User: A lone tyrosine stands among the leucines and phenylalanines of a mostly helical site on glutathione S-transferase from Hyphomicrobiales.

Target: MTQDFRPVVYLKNGCPFCFKLRVALLEMGSIDEVEIRTFSSGTPEEAAIRERLSGRVEKVSFPVVEISPDEFRTESDELIAHFAGQKQIDPSTLPTLQAYIDGPFAKLQQLFRENRDLKKEVSA

Starting minibinder: MVVDGVLSAVDAVVPRRYRKLLRQQQQQIRKLERQRRQILQFLQQQHGEDGGEFEMIDDDEDWDP

Here is the predicted structure of the unmutated complex.
């Protein structure tokens, strides 16, 4: 087996997109096949990760996965599709992931967008 | 109640450590709902002032997919 490299998954605490990927990996049984590295906002760990990614991605965002040595990919839905494809799983069939997406995740996105737009009205 | 129902469905199947993270998201939802109400009440009073304290959610707004 040529499984010497384990992808490294960087997850920012509190980020719904990071939690979405974590739930997907857990439900697909992929958690033990990757190295999970978590960090919190405003920490030296975040600064080090952002510095390493600077110049390697157009925009630093999380989650980010080191798929192979020095090859980084972002975009949570694309990352989920990547790992799901390795196991021939359709992510839309994962009930826990879909419940998160349709429930708390959708609600957070809705409220964040609405408050952002309302704050613009206050400032305009 | 509705928010509790959604969290209960996910909460039932995730490990205990992930449940704590999920509950933190529910608290964030409640905070955002309160902020929305306060902003809407401010706008109904026709005050265009920058309130300041209504900008509490500033922990990285690059949640764009």
């Amino acid at each position: 087996m040529t499984q010497d490299f384990r992808p490294v998954v960087y997850l920012k605490n509190g980020c719904p997109f990071c939690f979405k990927l974590r739930v997907a990996l857990l439900e697909m049984g992929s958690i033990d096949e990757v190295e999970i590295r978590t960090f919190s906002s405003g920490t030296p760990e975040e600064a080090a990760i952002r510095e390493r990614l600077s110049g390697r991605v157009e925009k630093v965002s999380f989650p980010v996965v080191e798929i192979s040595p020095d090859e980084f990919r972002t975009e949570s839905d694309e990352l989920i599709a990547h790992f799901a494809g390795q196991k021939q799983i359709d992510p839309s069939t994962l009930p826990t992931l879909q419940a998160y997406i349709d429930g708390p995740f959708a609600k957070l996105q809705q409220l964040f967008r609405e408050n952002r737009d309302l704050k613009k009205e206050v400032s305009a | 109640m509705v928010v509790d129902g959604v969290l209960s469905a996910v909460d039932a199947v995730v490990p205990r450590r992930y449940r704590k993270l999920l509950r933190q998201q529910q608290q964030q939802i409640r905070k955002l709902e309160r902020q929305r109400r306060q902003i809407l009440q401010f706008l109904q009073q026709q005050h265009g002032e920058d309130g300041g304290e209504f900008e509490m959610i500033d922990d990285d707004e690059d949640w764009d997919p």

How do they meet?

Advisor: The binder's long second helix runs from target Phe19, past that tyrosine, Tyr100, to Val122. All structures and outcomes here are computed predictions about the interface, not measurements.

User: What does the binder mutation set p.Tyr18Arg + p.Phe54Pro + p.Glu55Ile do?

Advisor: Tyr18 rests on target Phe19, Arg22 and Leu26, Phe54 grazes target Lys119, and Glu55 has no steady partner. Predicted affinity decreases, so the start remains the working design. No reliable placement emerges, though arginine may be repelled by target Arg22.

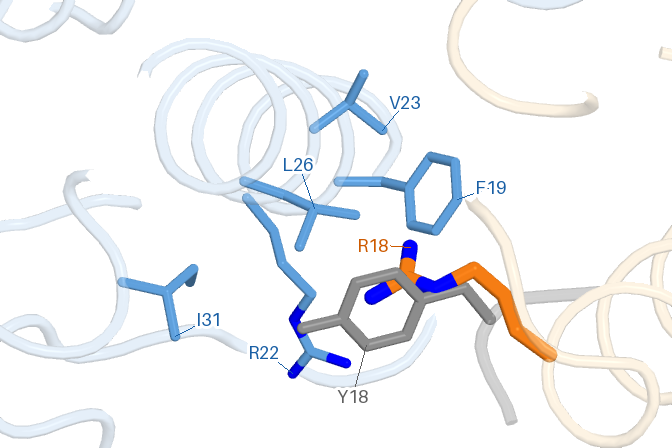
p.Tyr18Arg overlaid on the earlier pose near target Phe19 and Arg22, with the old side chain gray, the new orange and target residues blue. The close-ups each come from a single predicted structure, whose polar contacts are dashed; the text follows the consensus of the predictions, so the two can differ.

User: And p.Gly51Trp + p.Pro65Val?

Advisor: Gly51 makes no lasting contact, while Pro65 touches target Phe17. The modelled interaction gets much weaker, with no dependable pose. Replacing glycine and proline may alter the loop's shape.

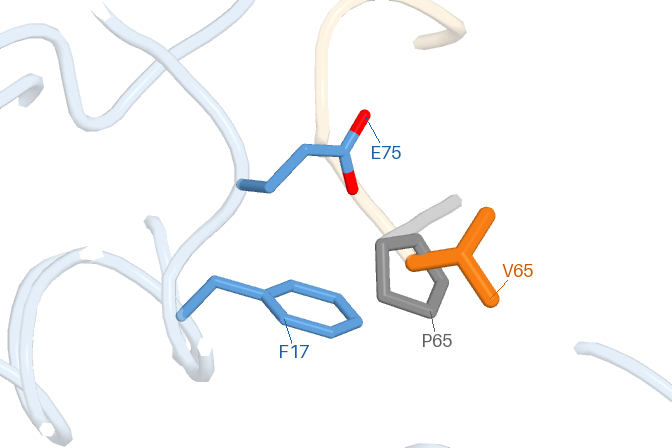
p.Pro65Val beside target Phe17 and Glu75.

User: What about p.Val3Ile + p.Tyr18Phe + p.Leu21Glu?

Advisor: Val3 lacks a partner, Tyr18 covers target Phe19, Arg22 and Leu26, and Leu21 shares Phe19. Predicted affinity increases, and this becomes the working design. Phe18 keeps those contacts and Ile3 brushes target Lys107. Glu21 still touches Phe19, adding a salt bridge to target Arg22 and a hydrogen bond to target Gly14's backbone. These polar links plausibly help, though no mutation is isolated.

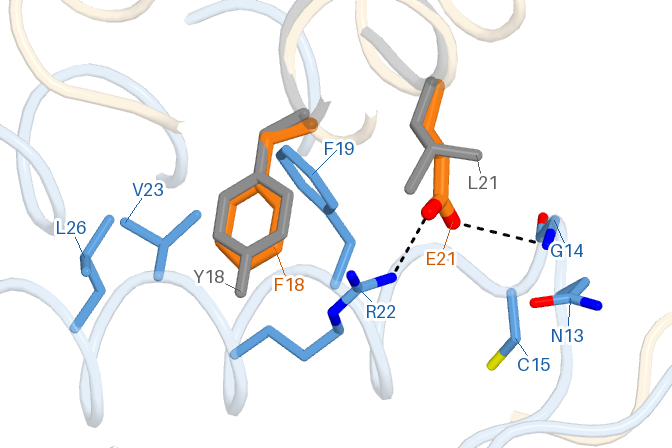
p.Tyr18Phe + p.Leu21Glu near target Gly14, Phe19 and Arg22.

User: How does p.Glu21Ile + p.Ile29Trp fare?

Advisor: Glu21 holds those links, and Ile29 nestles among target Pro104, Lys107, Leu108 and Leu111. This step is predicted to destabilize the complex greatly. Placement becomes uncertain; isoleucine cannot form the polar links, and tryptophan may be too bulky.

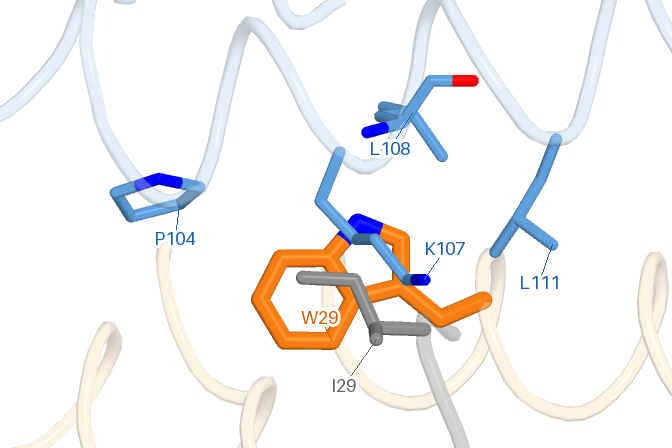
p.Ile29Trp among target Pro104, Lys107, Leu108 and Leu111.

User: And p.Glu33Leu + p.Arg36Ala?

Advisor: Both old residues touch target Leu111, and Arg36 pairs with target Glu114. Predicted affinity decreases sharply. No clear pose remains, perhaps because the salt bridge is gone.

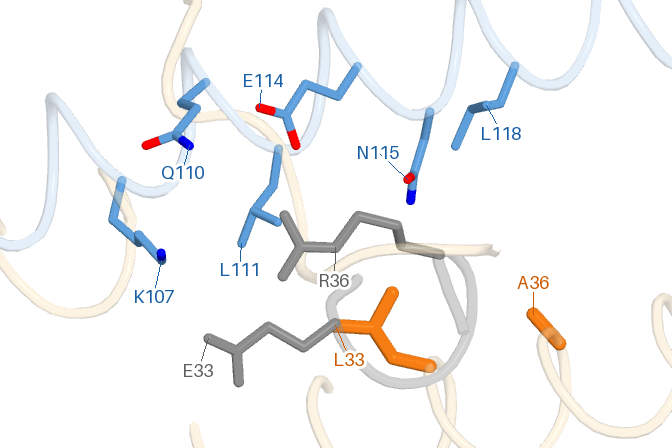
p.Glu33Leu + p.Arg36Ala overlaid on the earlier pose near target Leu111 and Glu114.

User: What follows from p.Val14Phe + p.Leu22Asp?

Advisor: Val14 has no steady contact; Leu22 lies against target Phe19 and Tyr100. The modelled interaction gets far weaker, without a trustworthy pose. Burying a charge against those rings is probably costly.

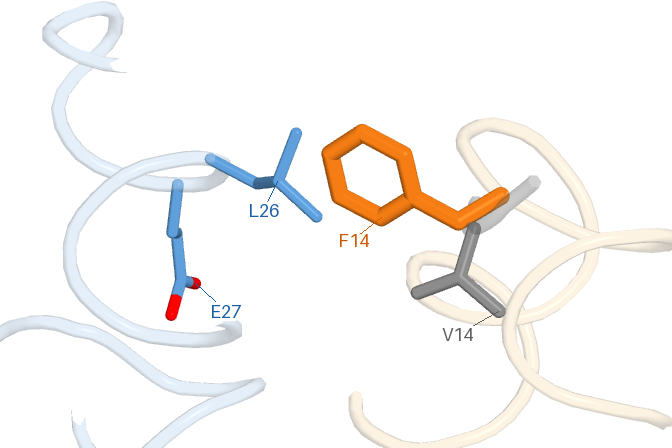
p.Val14Phe near target Leu26 and Glu27.

User: And p.Val10Thr + p.Pro65Gln?

Advisor: Val10 now lacks a steady partner, and Pro65 meets target Phe17. The pair is predicted to stabilize the complex and is kept. Thr10 skims target Thr96, Gln65 retains Phe17, and binder Val2 and Ile3 settle onto target Pro104. That added nonpolar packing may explain the gain.

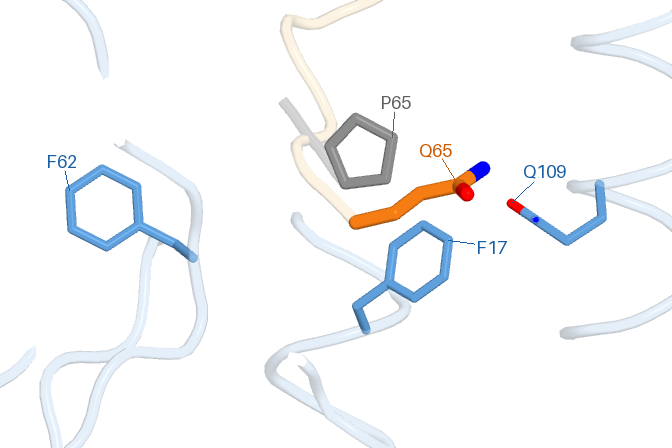
p.Pro65Gln near target Phe17, Phe62 and Gln109.

User: What about p.Phe18Leu + p.Gln24Arg?

Advisor: Phe18 contacts target Phe19, Arg22, Val23 and Leu26; Gln24 has no regular partner. The modelled interaction gets stronger, so both mutations join the working design. Leu18 touches just Phe19 and Arg22, and Arg24 stays free. Binder Ala9 reaches target Thr96, and Glu21's hydrogen bond to target Gly14, which has lapsed, returns. The smaller leucine may let its neighbors settle.

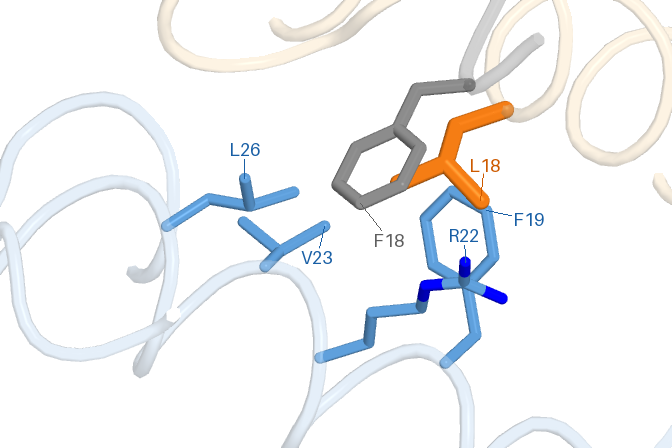
p.Phe18Leu beside target Phe19, Arg22 and Leu26.

User: And p.Thr10Tyr + p.Asp64Glu?

Advisor: Neither old residue has a steady contact in the working design. Predicted affinity decreases greatly. Yet Tyr10 meets target Thr96, Ala99 and Tyr100, and Glu64 pairs with target Arg116. Binder Val13 loses target Glu27, but the contacts hardly explain such a drop.

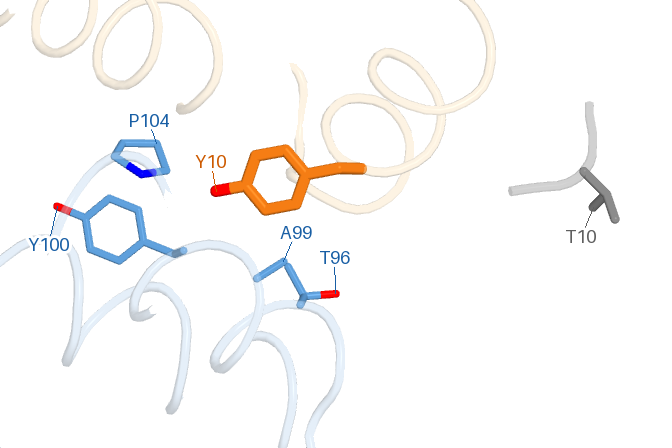
p.Thr10Tyr near target Thr96, Ala99 and Tyr100, with the earlier binder overlaid.

User: How about p.Val6Leu + p.Asp64Glu?

Advisor: Val6 sits on target Ala99, Tyr100 and Pro104, while Asp64 is free. The modelled interaction gets weaker. Leu6 keeps those partners and Glu64 finds none, but binder Ala9 leaves target Thr96. The longer leucine may nudge the adjoining loop away.

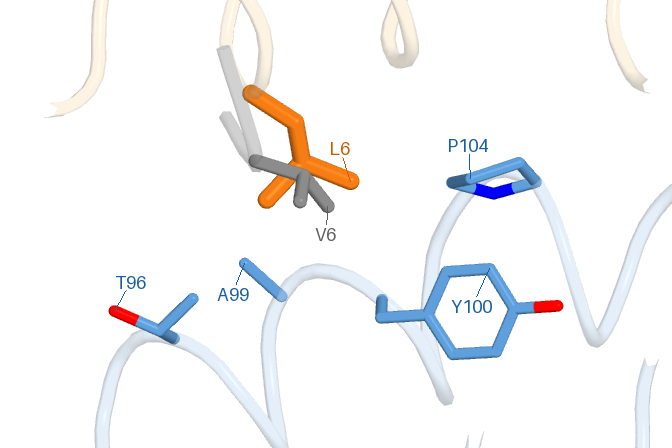
p.Val6Leu against target Ala99, Tyr100 and Pro104.

User: And p.Val6Leu + p.Arg36Asn + p.Asp64Glu?

Advisor: Beyond the previous pair, this replaces Arg36, which engages target Leu111 and Glu114. Predicted affinity decreases steeply. The binder lies differently, with Asn36 on target Phe19 and Tyr100, and Leu6 grazing target Asn115 and Lys119. Since the pair alone costs less, Arg36 appears to hold the helix in position.

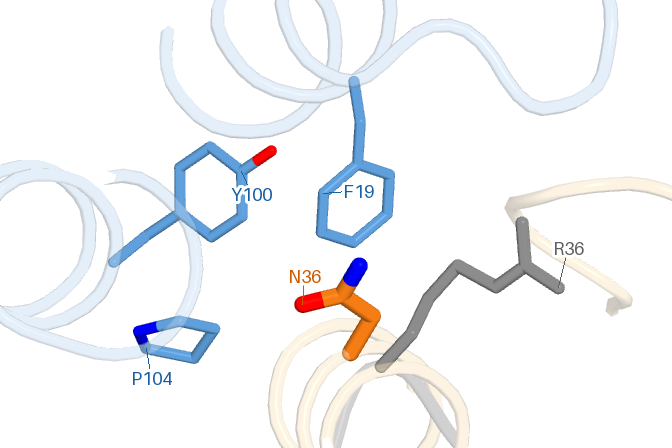
p.Arg36Asn near target Phe19 and Tyr100, with the earlier binder overlaid.

User: What does p.Leu22Ala + p.Phe42Tyr do?

Advisor: Leu22 spans target Phe19 and Tyr100; Phe42 touches target Val122. The step is predicted to destabilize the complex. Tyr42 keeps Val122, but Ala22 reaches only Phe19, suggesting that alanine is too short to bridge both rings.

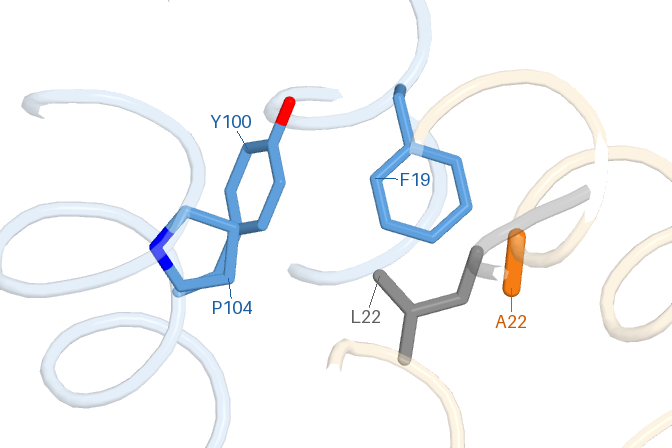
p.Leu22Ala beside target Phe19 and Tyr100.

User: And p.Val6Leu + p.Phe42Tyr + p.Asp64Glu?

Advisor: Val6 contacts target Ala99, Tyr100 and Pro104, Phe42 meets target Val122, and Asp64 is unpaired. Predicted affinity decreases. Leu6 and Tyr42 keep those partners, and Glu64 brushes target Phe112 and Arg116. Binder Ala9 again loses its contact and Glu21 its hydrogen bond, hinting at a poorer fit.

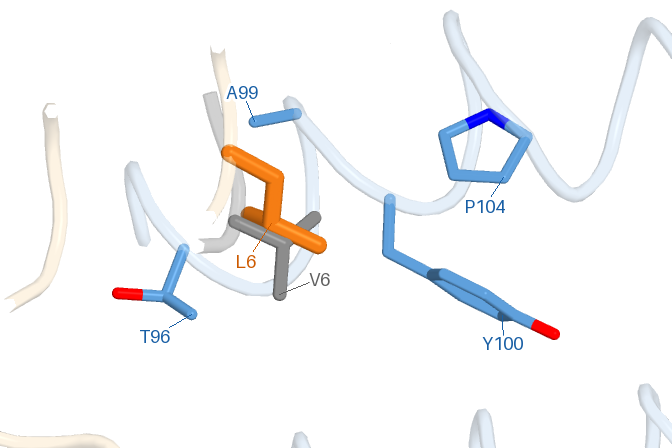
p.Val6Leu near target Thr96, Ala99 and Tyr100.

User: What about p.Gly5Glu + p.Arg36Asn?

Advisor: Gly5 skims target Ala99; Arg36 engages target Leu111 and Glu114. The modelled interaction gets much weaker. The binder again relocates, leaving Glu5 unpartnered and Asn36 on target Phe19. Short, neutral asparagine probably cannot replace arginine as an anchor.

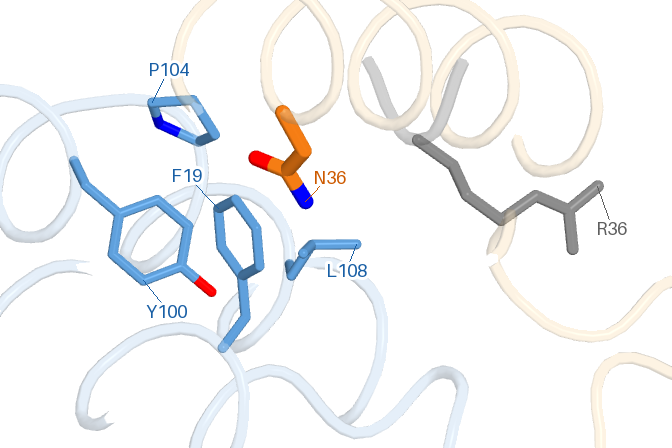
p.Arg36Asn near target Phe19 and Leu108, with the earlier binder overlaid.

User: And p.Gln25Ile + p.Leu32Ile?

Advisor: Gln25 hydrogen-bonds to target Tyr100 and touches Leu108; Leu32 meets target Leu111 and has a backbone hydrogen bond with Asn115. A large decrease in predicted affinity follows. The binder shifts, putting Ile25 on target Leu111, Glu114 and Asn115, and Ile32 on target Pro104, Lys107 and Leu108. Glutamine's hydrogen bond may help set the alignment.

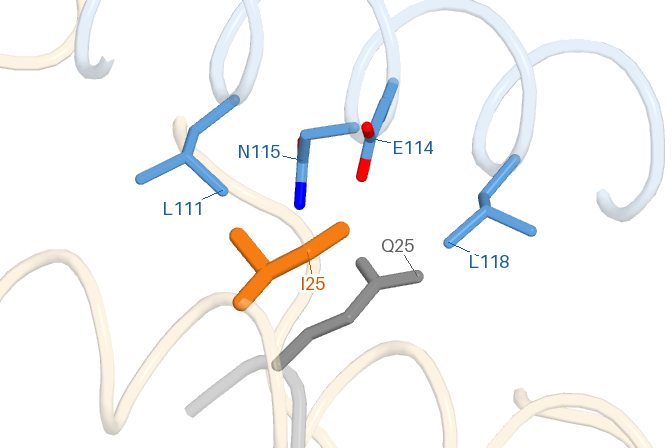
p.Gln25Ile near target Leu111, Glu114 and Asn115, with the earlier binder overlaid.

User: How does p.Arg36Trp + p.Leu43Asn fare?

Advisor: Arg36 bridges to target Glu114, and Leu43 rests on target Glu121 and Val122. These mutations are predicted to destabilize the complex severely. No convincing pose appears, plausibly because both a charge pair and nonpolar packing are lost.

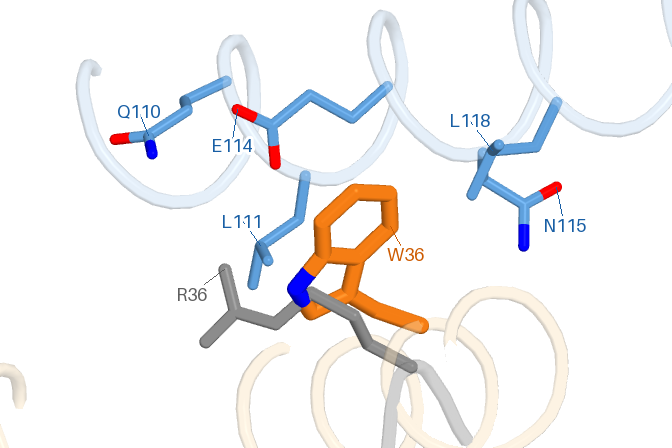
p.Arg36Trp beside target Leu111 and Glu114.

User: And p.Glu33Ser + p.Leu43Phe?

Advisor: Glu33 leans on target Leu111, and Leu43 on target Glu121 and Val122. The modelled interaction gets far weaker. Ser33 scarcely reaches Leu111, while Phe43 keeps both partners. Lost packing or an awkward ring could contribute, but neither clearly explains so large a change.

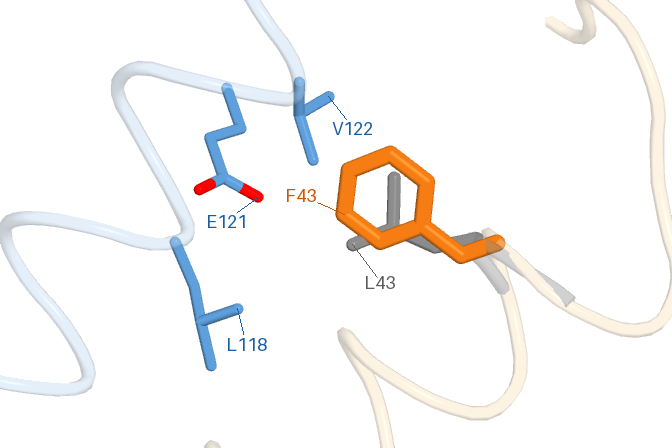
p.Leu43Phe near target Leu118, Glu121 and Val122.

User: What about p.Leu22Met + p.Ile39Asn?

Advisor: Leu22 touches target Phe19 and Tyr100; Ile39 covers target Leu118 and Lys119. Predicted affinity decreases. Met22 trades Tyr100 for target Pro104, and Asn39 sits against target Leu118 and Val122, a greasy surface that probably suits an amide poorly.

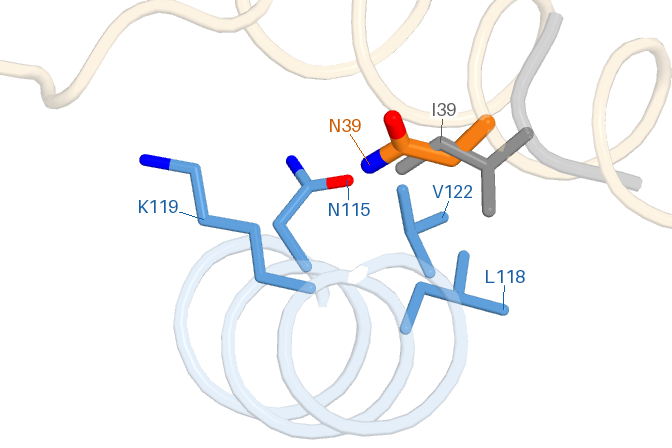
p.Ile39Asn beside target Leu118, Lys119 and Val122.

User: Which design comes out best?

Advisor: The working design, carrying p.Val3Ile + p.Val10Thr + p.Tyr18Leu + p.Leu21Glu + p.Gln24Arg + p.Pro65Gln. Its modelled interaction is far stronger than the start's.

Sequence: MVIDGVLSATDAVVPRRLRKELRRQQQQIRKLERQRRQILQFLQQQHGEDGGEFEMIDDDEDWDQ

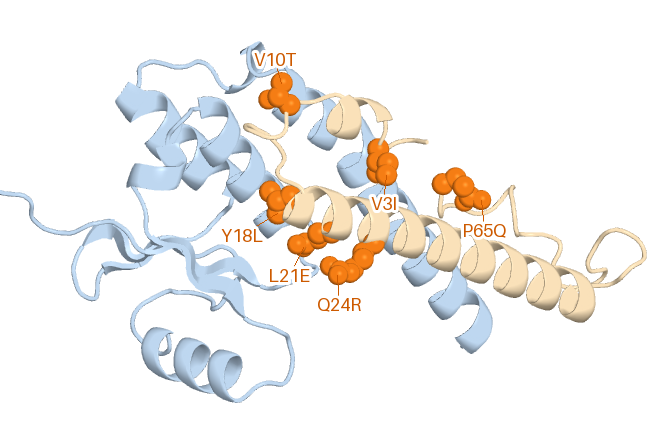
The whole final complex, with the target pale blue, the binder pale orange and side chains that differ from the start as orange spheres.

User: What does this target want from a binder?

Advisor: The predictions favor a helix with medium-sized nonpolar side chains: binder Leu18 and Leu22 at target Phe19, Ile29 and Leu32 at target Leu111, and Ile39 and Leu43 along target Leu118 to Val122. Binder Val2, Ile3 and Val6 cover target Pro104. Polar links appear to align the helix, joining binder Glu21 to target Gly14, Gln25 to target Tyr100, and Arg36 to target Glu114.

They disfavor replacing Arg36, making position 22 charged or tiny, enlarging 6, 29 or 43, and putting polar residues at 39 or 43. Because the mutations come in groups, these preferences are inferences, with Arg36 the best supported.